# Editing a nanobody against a DNA methylase

The target was a DNA methylase from Alphaproteobacteria, possibly a single domain of it.

Target sequence: MHPVRRQISPHAARLRRERTEAEDRFWQAARNRQIDGFKFRFQHSLGPYVADFACLEAMLIVEIDGGQHTETGDARRTAFLEGRGFCVLRFWNNDVLSNLDGVVAVVRGALRDG

Starting nanobody: QVQLVESGGGLVQAGGSLRLSCAASGRDFSSYIMGWFRQAPGKEREFVAVVTAKKGSTDYAHSVKGRFTISRDNAKNTVYLQMNSLKPEDTAVYYCAVLGYTFISEGSGYWGQGTQVTVSS

The two are predicted to dock like this:
């Protein structure tokens, strides 16, 4: 009987680590009403989905993505959330990790545009 | 297919001005948040300016506030960056971007090719 071999993908492991770090980075910038006084909630449930970050006051959702989704593959999730009245913003892990100020500026713009 | 094409870069003396343009095609971007980023040699790409879709609100990196102005012309599907009082530290490749939805970093056209701005002292 042959043992089952686990294939360890450095790419997949790196993407998981980067997503967790990116979520932490954004949360540290958004928590305690730091972005224009708006309250963000981490991992907020909405129907069959769990939003990474939600600001209910502004009907804004922020999602941080590890690069394994296509625009088409995310369309159903986005349509559901927008049908509930939310604006959905998505950022790649690398955008958050290397350009947090830019991510926060976009989020602030969306909060003010609401 | 989405394309963003930056133009208006060049060589300019410190204190001078340039106006960058970003022509978008393949999709109407009037409902998207648009922005400018820049990357100097050996540095990470940094945020410069953003303009929102509905209200046209703007925001800027601290280093460019008061000198740069972002604007959009939805009829032309075009975003602009007016750069005044240019400094040598503004030297970079400038990129236009569609913001707020999924970025596809592998072969997708949500970022332009960039336009070089060089500010000599």
């Amino acid at each position: 009987m042959h043992p089952v071999r686990r294939q360890i993908s450095p790419h997949a492991a790196r993407l998981r680590r980067e997503r967790t770090e990116a979520e932490d980075r954004f949360w540290q910038a958004a928590r305690n009403r730091q972005i224009d006084g708006f309250k963000f909630r981490f991992q907020h449930s909405l129907g069959p989905y769990v939003a990474d970050f939600a600001c209910l006051e502004a009907m804004l959702i922020v999602e941080i993505d590890g690069g394994q989704h296509t625009e088409t593959g995310d369309a159903r999730r986005t349509a559901f959330l927008e049908g509930r009245g939310f604006c959905v913003l998505r950022f790649w892990n690398n955008d958050v990790l290397s350009n947090l100020d830019g991510v926060v500026a976009v989020v602030r713009g969306a909060l003010r545009d609401g | 297919q989405v394309q963003l094409v930056e133009s208006g870069g060049g060589l300019v003396q410190a204190g001078g001005s340039l106006r960058l343009s970003c022509a978008a095609s393949g999709r109407d971007f009037s409902s998207y948040i648009m922005g400018w980023f820049r990357q100097a040699p050996g540095k990470e790409r940094e945020f410069v300016a953003v303009v929102t879709a509905k209200k046209g609100s703007t925001d800027y990196a601290h280093s460019v506030k008061g000198r740069f102005t972002i604007s959009r012309d939805n009829a032309k599907n075009t975003v602009y960056l007016q750069m005044n009082s240019l400094k040598p530290e503004d030297t970079a490749v400038y990129y236009c971007a569609v913001l707020g939805y999924t970025f596809i970093s592998e072969g997708s056209g949500y970022w332009g090719q960039g336009t070089q701005v060089t500010v000599s002292s």

Every structure here, and every gain, loss or lack of change, was computed rather than measured.

## 1. T52S and L99H

In CDR2, T52 lay against target G109 and D113 and hydrogen-bonded to the latter; in CDR3, L99 touched target V106. The candidate ranked far better than the starting design and became the reference. S52 kept the hydrogen bond and the contact with target G109, H99 met target L89, and binder F47 and D59 gained contacts with target D101 and A105, respectively. Serine may have fitted the helix more easily, but neither edit was tested alone.

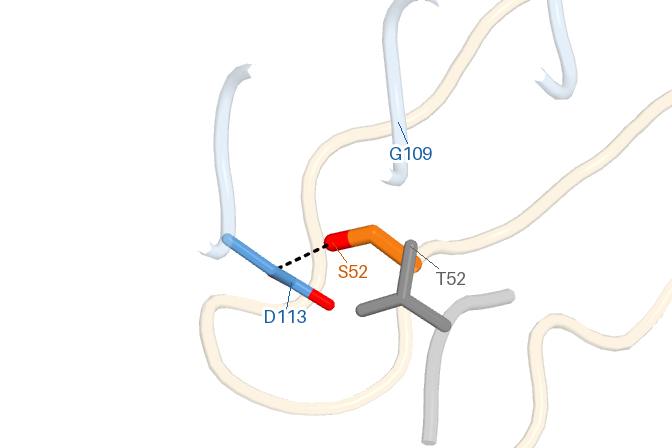
T52S beside target G109 and D113, with the old side chain gray, the new one orange and target residues blue. These views use one predicted model apiece and draw its polar contacts as dashes; only those that persist from model to model count as bonds in the text.

## 2. S52D and G107S

S52 hydrogen-bonded to target D113, while G107 in CDR3 only grazed target W92. Predicted binding was greatly reduced, and the reference stood. No reliable pose emerged. Placing a second carboxylate beside target D113 plausibly exchanged a hydrogen bond for repulsion, though G107S may have contributed.

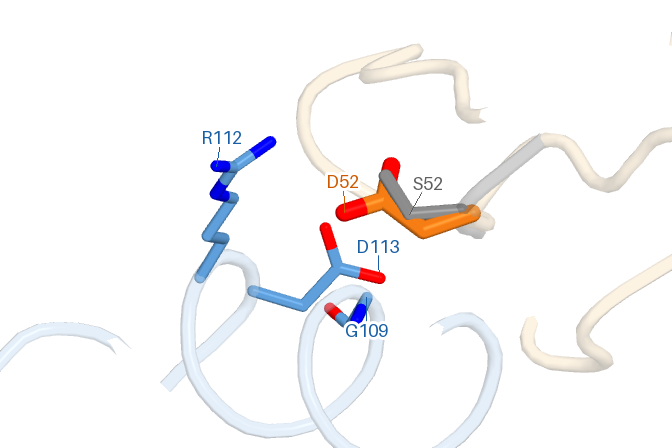
S52D laid onto the reference pose, with target G109, R112 and D113.

## 3. S52R and E106H

S52 sat against target G109 and D113, and E106 in CDR3 brushed target E71. This pair ranked far worse and was dropped. The binder could not be placed with confidence. Although arginine complements aspartate in charge, it was probably too large for a site so close to the helix.

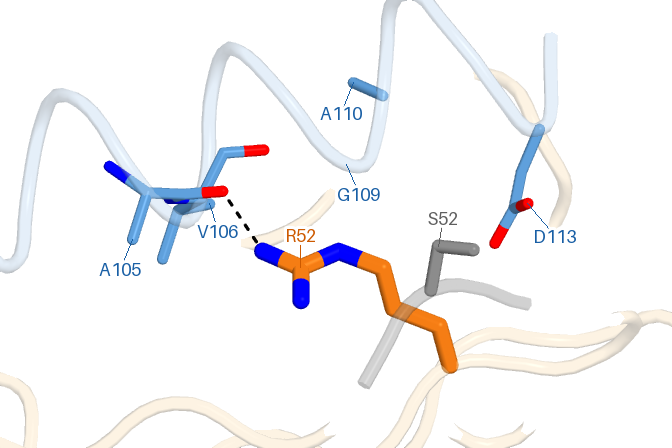
S52R with target A105, V106, G109, A110 and D113.

## 4. S57N and S105Y

Both serines made marginal contacts: S57 in CDR2 with target G109 and R112, and S105 in CDR3 with target W92. The candidate was predicted to bind worse and was not kept. N57 rested against target R112, while Y105 touched target E71 and hydrogen-bonded to its backbone. These added contacts did not explain the decline.

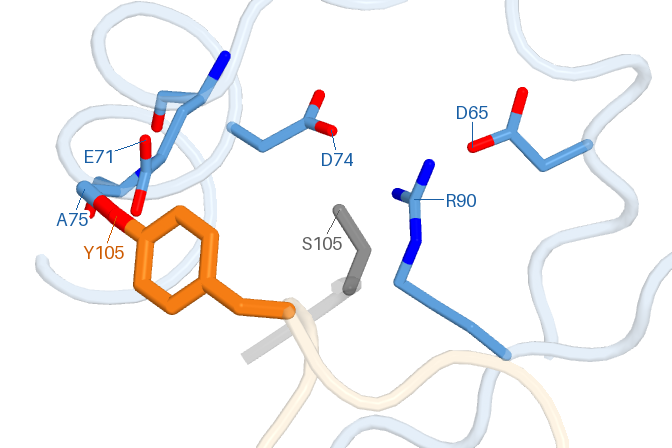
S105Y with target D65, E71, D74 and R90.

## 5. A53G

A53 in CDR2 hydrogen-bonded through its backbone to target D113. Predicted binding improved, making this the new reference. G53 preserved that bond, while binder I33 gained contact with target G109 and binder F37 with target G102. Losing the methyl group may have let the loop settle more comfortably at the end of the helix.

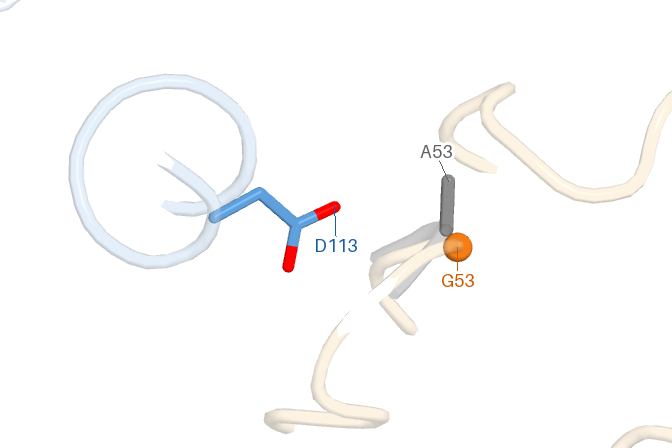
A53G with target D113.

## 6. K54Y

K54 in CDR2 leaned against target D113 and made a backbone hydrogen bond to it. With tyrosine, the design ranked far worse, so lysine stayed. There was no dependable pose to inspect. The positive charge probably suited the acidic D113, and a rigid aromatic ring may also have been hard to accommodate.

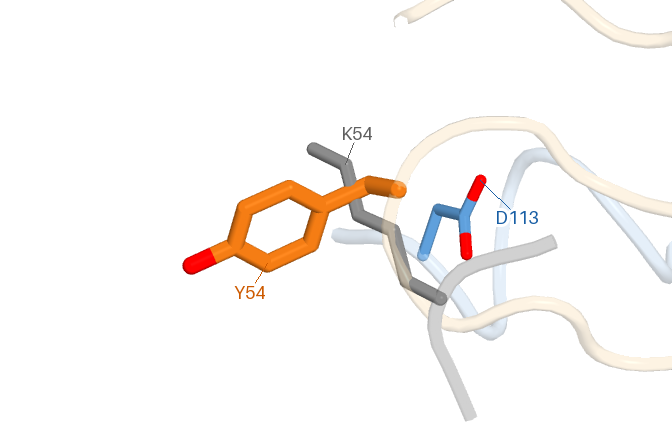
K54Y with target D113.

## 7. D59P and S105K

D59 in CDR2 touched target A105 and formed a salt bridge with target R108; binder S105 now contacted target R90. Predicted binding fell sharply, and both edits were discarded. The pose was uncertain. Proline would remove the salt bridge and constrain the backbone, while lysine would bring positive charge near an arginine; either could have been responsible.

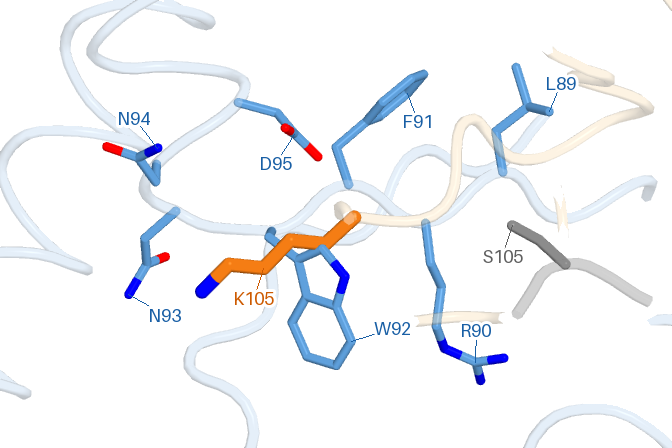
S105K laid onto the reference pose, with target residues L89 through D95.

## 8. I104G and S108Y

In CDR3, I104 scarcely reached target V88, whereas S108 hydrogen-bonded to target D95 and the backbones of R90 and W92. The candidate ranked better and replaced the reference. G104 had no lasting contact, but Y108 hydrogen-bonded to target D65 and lay across it and R90, F91 and W92. Binder H99 also gained contact with target F91. Covering these strands with a ring likely helped, although glycine's flexibility could have mattered too.

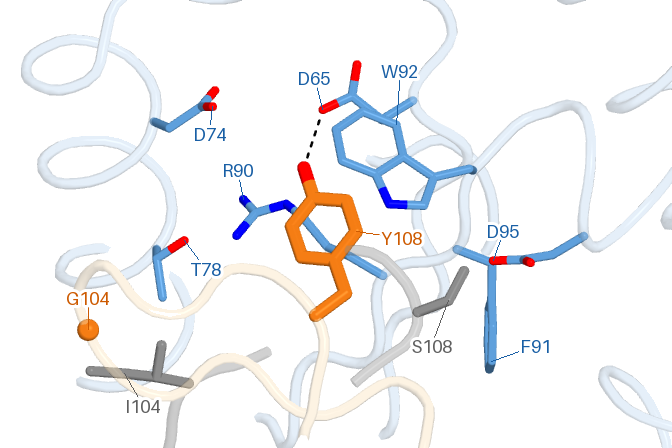
S108Y and I104G with target D65, R90, F91, W92 and D95.

## 9. H99G and G100F

H99 touched target F91 and D95, hydrogen-bonding to the latter, and G100 shared a backbone hydrogen bond with target R90. The result ranked far worse, leaving the reference in place. G99 made no stable contact, and F100 met target F91, D95 and V106. The pose shifted, separating binder E44 from target S98 and binder Y108 from target F91. The new ring may have displaced the loop while taking over histidine's site.

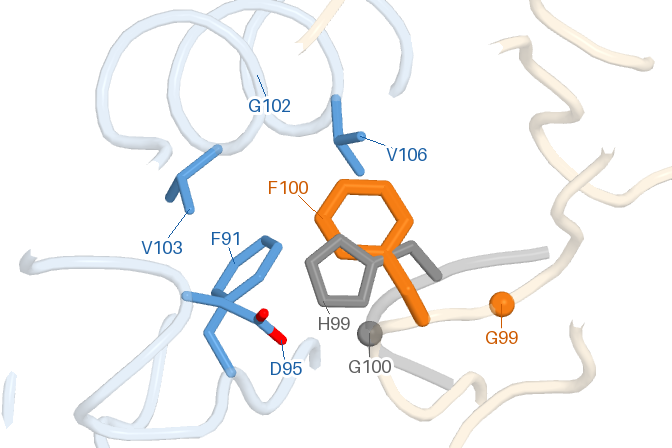
G100F and H99G with target F91, D95 and V106, the old binder laid onto the new pose.

## 10. K55R and Y108K

K55 in CDR2 hydrogen-bonded to target D113 and the backbone of R112; Y108 covered target D65 and R90 through W92. Predicted binding was essentially unchanged, and the reference was retained. R55 reproduced lysine's contacts, while K108 touched the same residues as tyrosine and formed a salt bridge with target D65. Both replacements apparently offered similar reach and a suitable polar tip.

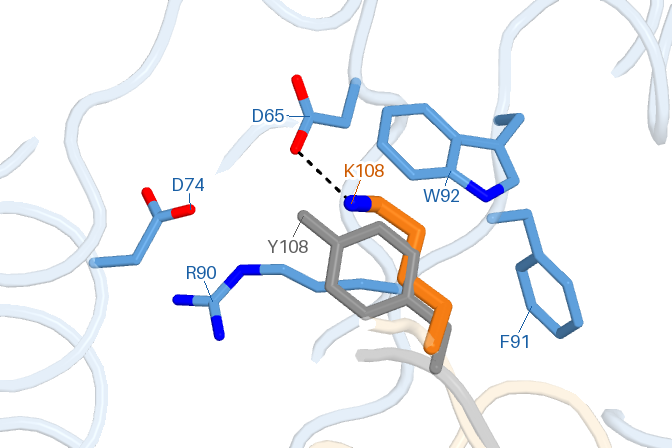
Y108K with target D65, D74, R90, F91 and W92.

## 11. E106G and G109P

Neither E106 nor G109 in the binder's CDR3 had a persistent target contact. This candidate was predicted to bind better and became the reference. The G106 backbone hydrogen-bonded to target R90, and P109 rested on target F91. Binder T102 gained contacts with target T78 and E82, including a hydrogen bond to E82. Binder T58 lost a hydrogen bond to target R112, and binder D59 and Y101 lost packing against target R108 and L89, respectively. Flexible glycine and rigid proline may together have reshaped CDR3 enough to outweigh those losses.

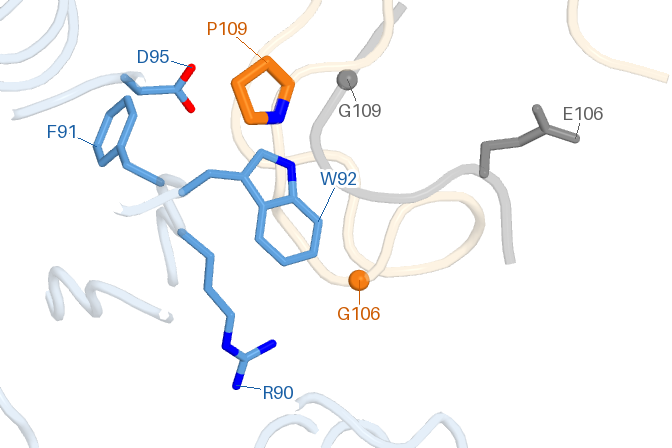
G109P and E106G with target R90, F91, W92 and D95.

## 12. G106L and P109I

G106 bonded through its backbone to target R90, and P109 touched target F91. Replacing them greatly reduced predicted binding, so both stayed. L106 found no steady partner, I109 only skimmed target R90 and D95, and binder T102 lost target T78 and E82. New contacts from binder F37 and H99 did not compensate. The loop's shape probably depended on glycine, proline or both.

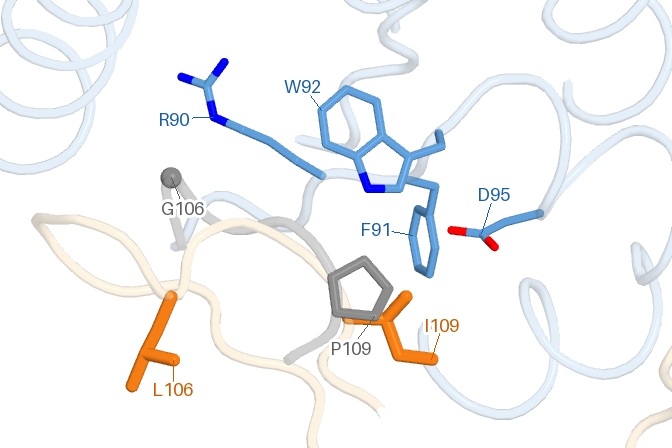
P109I and G106L with target R90, F91, W92 and D95.

## 13. K54Y and K55Q

Both lysines contacted target D113, and K55 also hydrogen-bonded to the backbone of target R112. The candidate ranked far worse and was set aside. No trustworthy pose was found, as with K54Y alone. That edit could account for the loss, leaving the effect of K55Q unresolved.

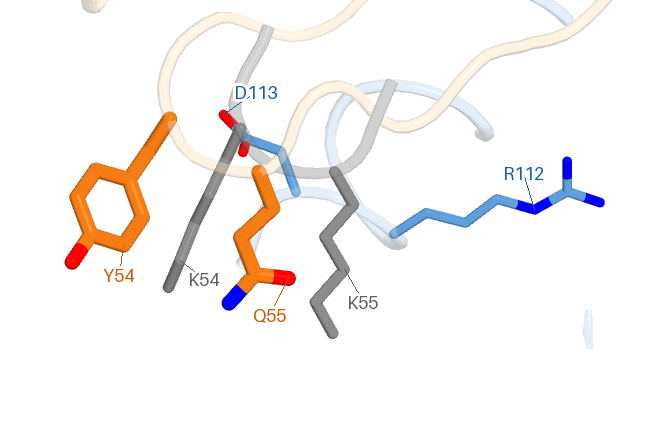
K55Q and K54Y with target R112 and D113.

## 14. G53A and Y108K

G53 made a backbone hydrogen bond to target D113, while Y108 spanned target D65 and R90 through W92. Predicted binding was reduced, and neither edit was carried forward. A53 kept its bond; K108 formed salt bridges with target D65 and D74 but missed F91. Binder T102 lost its contact with target T78 and its bond to E82, and binder G107 lost its backbone bond to target R90. Undoing the helpful A53G was a likely cause, though lysine may also have suited the altered CDR3 less well than in candidate 10.

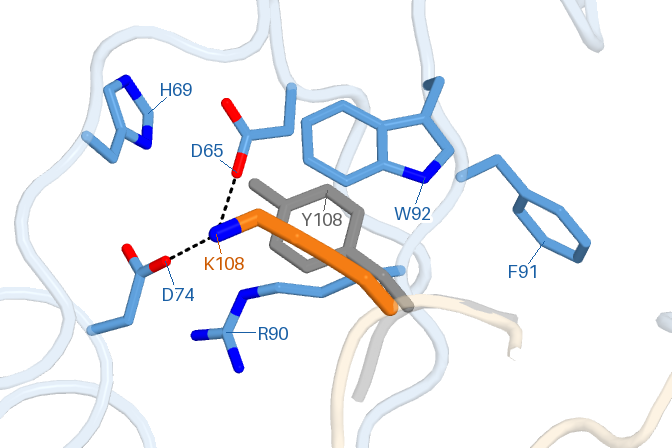
Y108K with target D65, H69, D74 and R90 through W92.

## 15. I33T and S57Y

I33 in CDR1 nestled against target V106, G109 and A110, whereas S57 lightly touched target G109 and R112. The pair ranked worse, and the reference held. T33 kept only a faint contact with target V106. Y57 met target R112, whose backbone lost its hydrogen bond from binder K55. Poorer cover of the nonpolar helix face, crowding near R112, or both could explain the result.

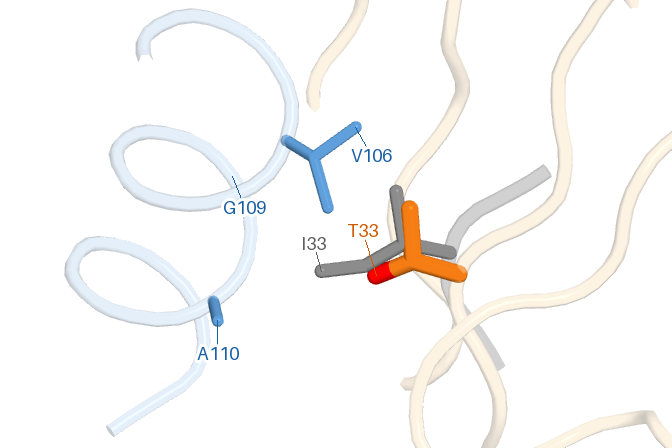
I33T with target V106, G109 and A110.

## 16. S52P and Y108D

S52 hydrogen-bonded to target D113, and Y108 to target D65. This candidate was predicted to bind far worse and was rejected. Its placement on the target remained unresolved. Proline lacks serine's hydroxyl, and aspartate would replace a broad ring with negative charge near target D65, so both contact regions may have suffered.

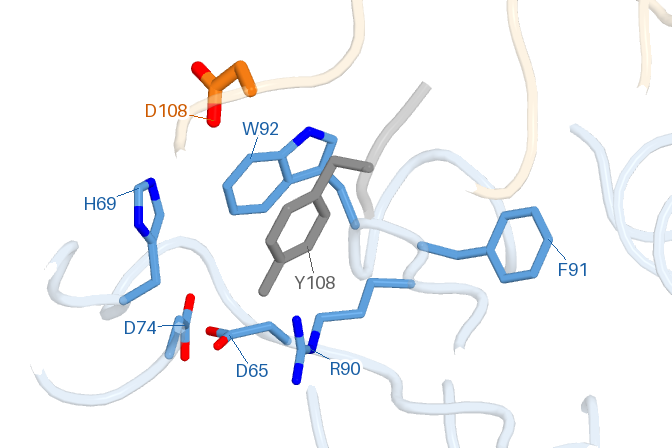
Y108D laid onto the reference pose, with target D65, D74 and R90 through W92.

## The final design and what the predictions favor

Candidate 11 was the best overall, carrying T52S, A53G, L99H, I104G, E106G, S108Y and G109P. It ranked far better than the start, and its interface was predicted with confidence.

Final nanobody: QVQLVESGGGLVQAGGSLRLSCAASGRDFSSYIMGWFRQAPGKEREFVAVVSGKKGSTDYAHSVKGRFTISRDNAKNTVYLQMNSLKPEDTAVYYCAVHGYTFGSGGYPYWGQGTQVTVSS

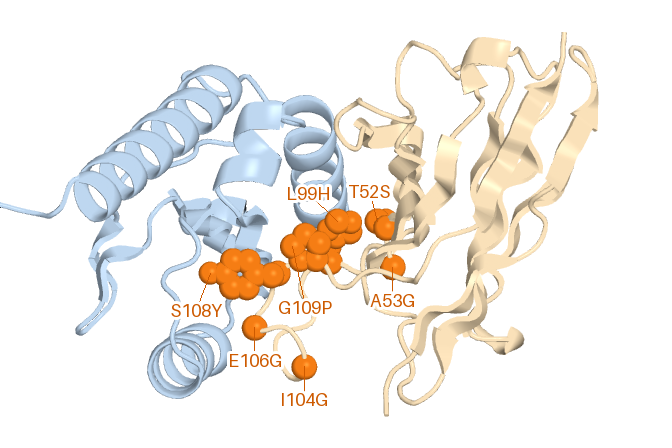
The final complex, with the target pale blue, the binder pale orange and side chains that differ from the start as orange spheres.

Along the target's last helix, the predictions favored small residues at binder positions 52 and 53, followed by positive ones at 54 and 55, all hydrogen-bonding to target D113. Nonpolar binder I33, F47 and V50, along with H99, covered the helix face, and binder D59 paired with target R108.

At the target's strands, they favored a long side chain at binder position 108 that could cover target R90 through W92 and bond to D65. Tyrosine served, and lysine was comparable in one setting. Binder G106 and G107 offered their backbones to target R90, binder P109 met target F91, and binder T102 reached target E82.

The clearest edit to avoid was K54Y, which was tested alone. Paired edits also argued against charge or proline at binder position 52, proline at 59, threonine at 33, aspartate at 108, larger residues at 57 and 105, moving bulk from 99 to 100, and exchanging G106 and P109 for branched hydrophobic residues.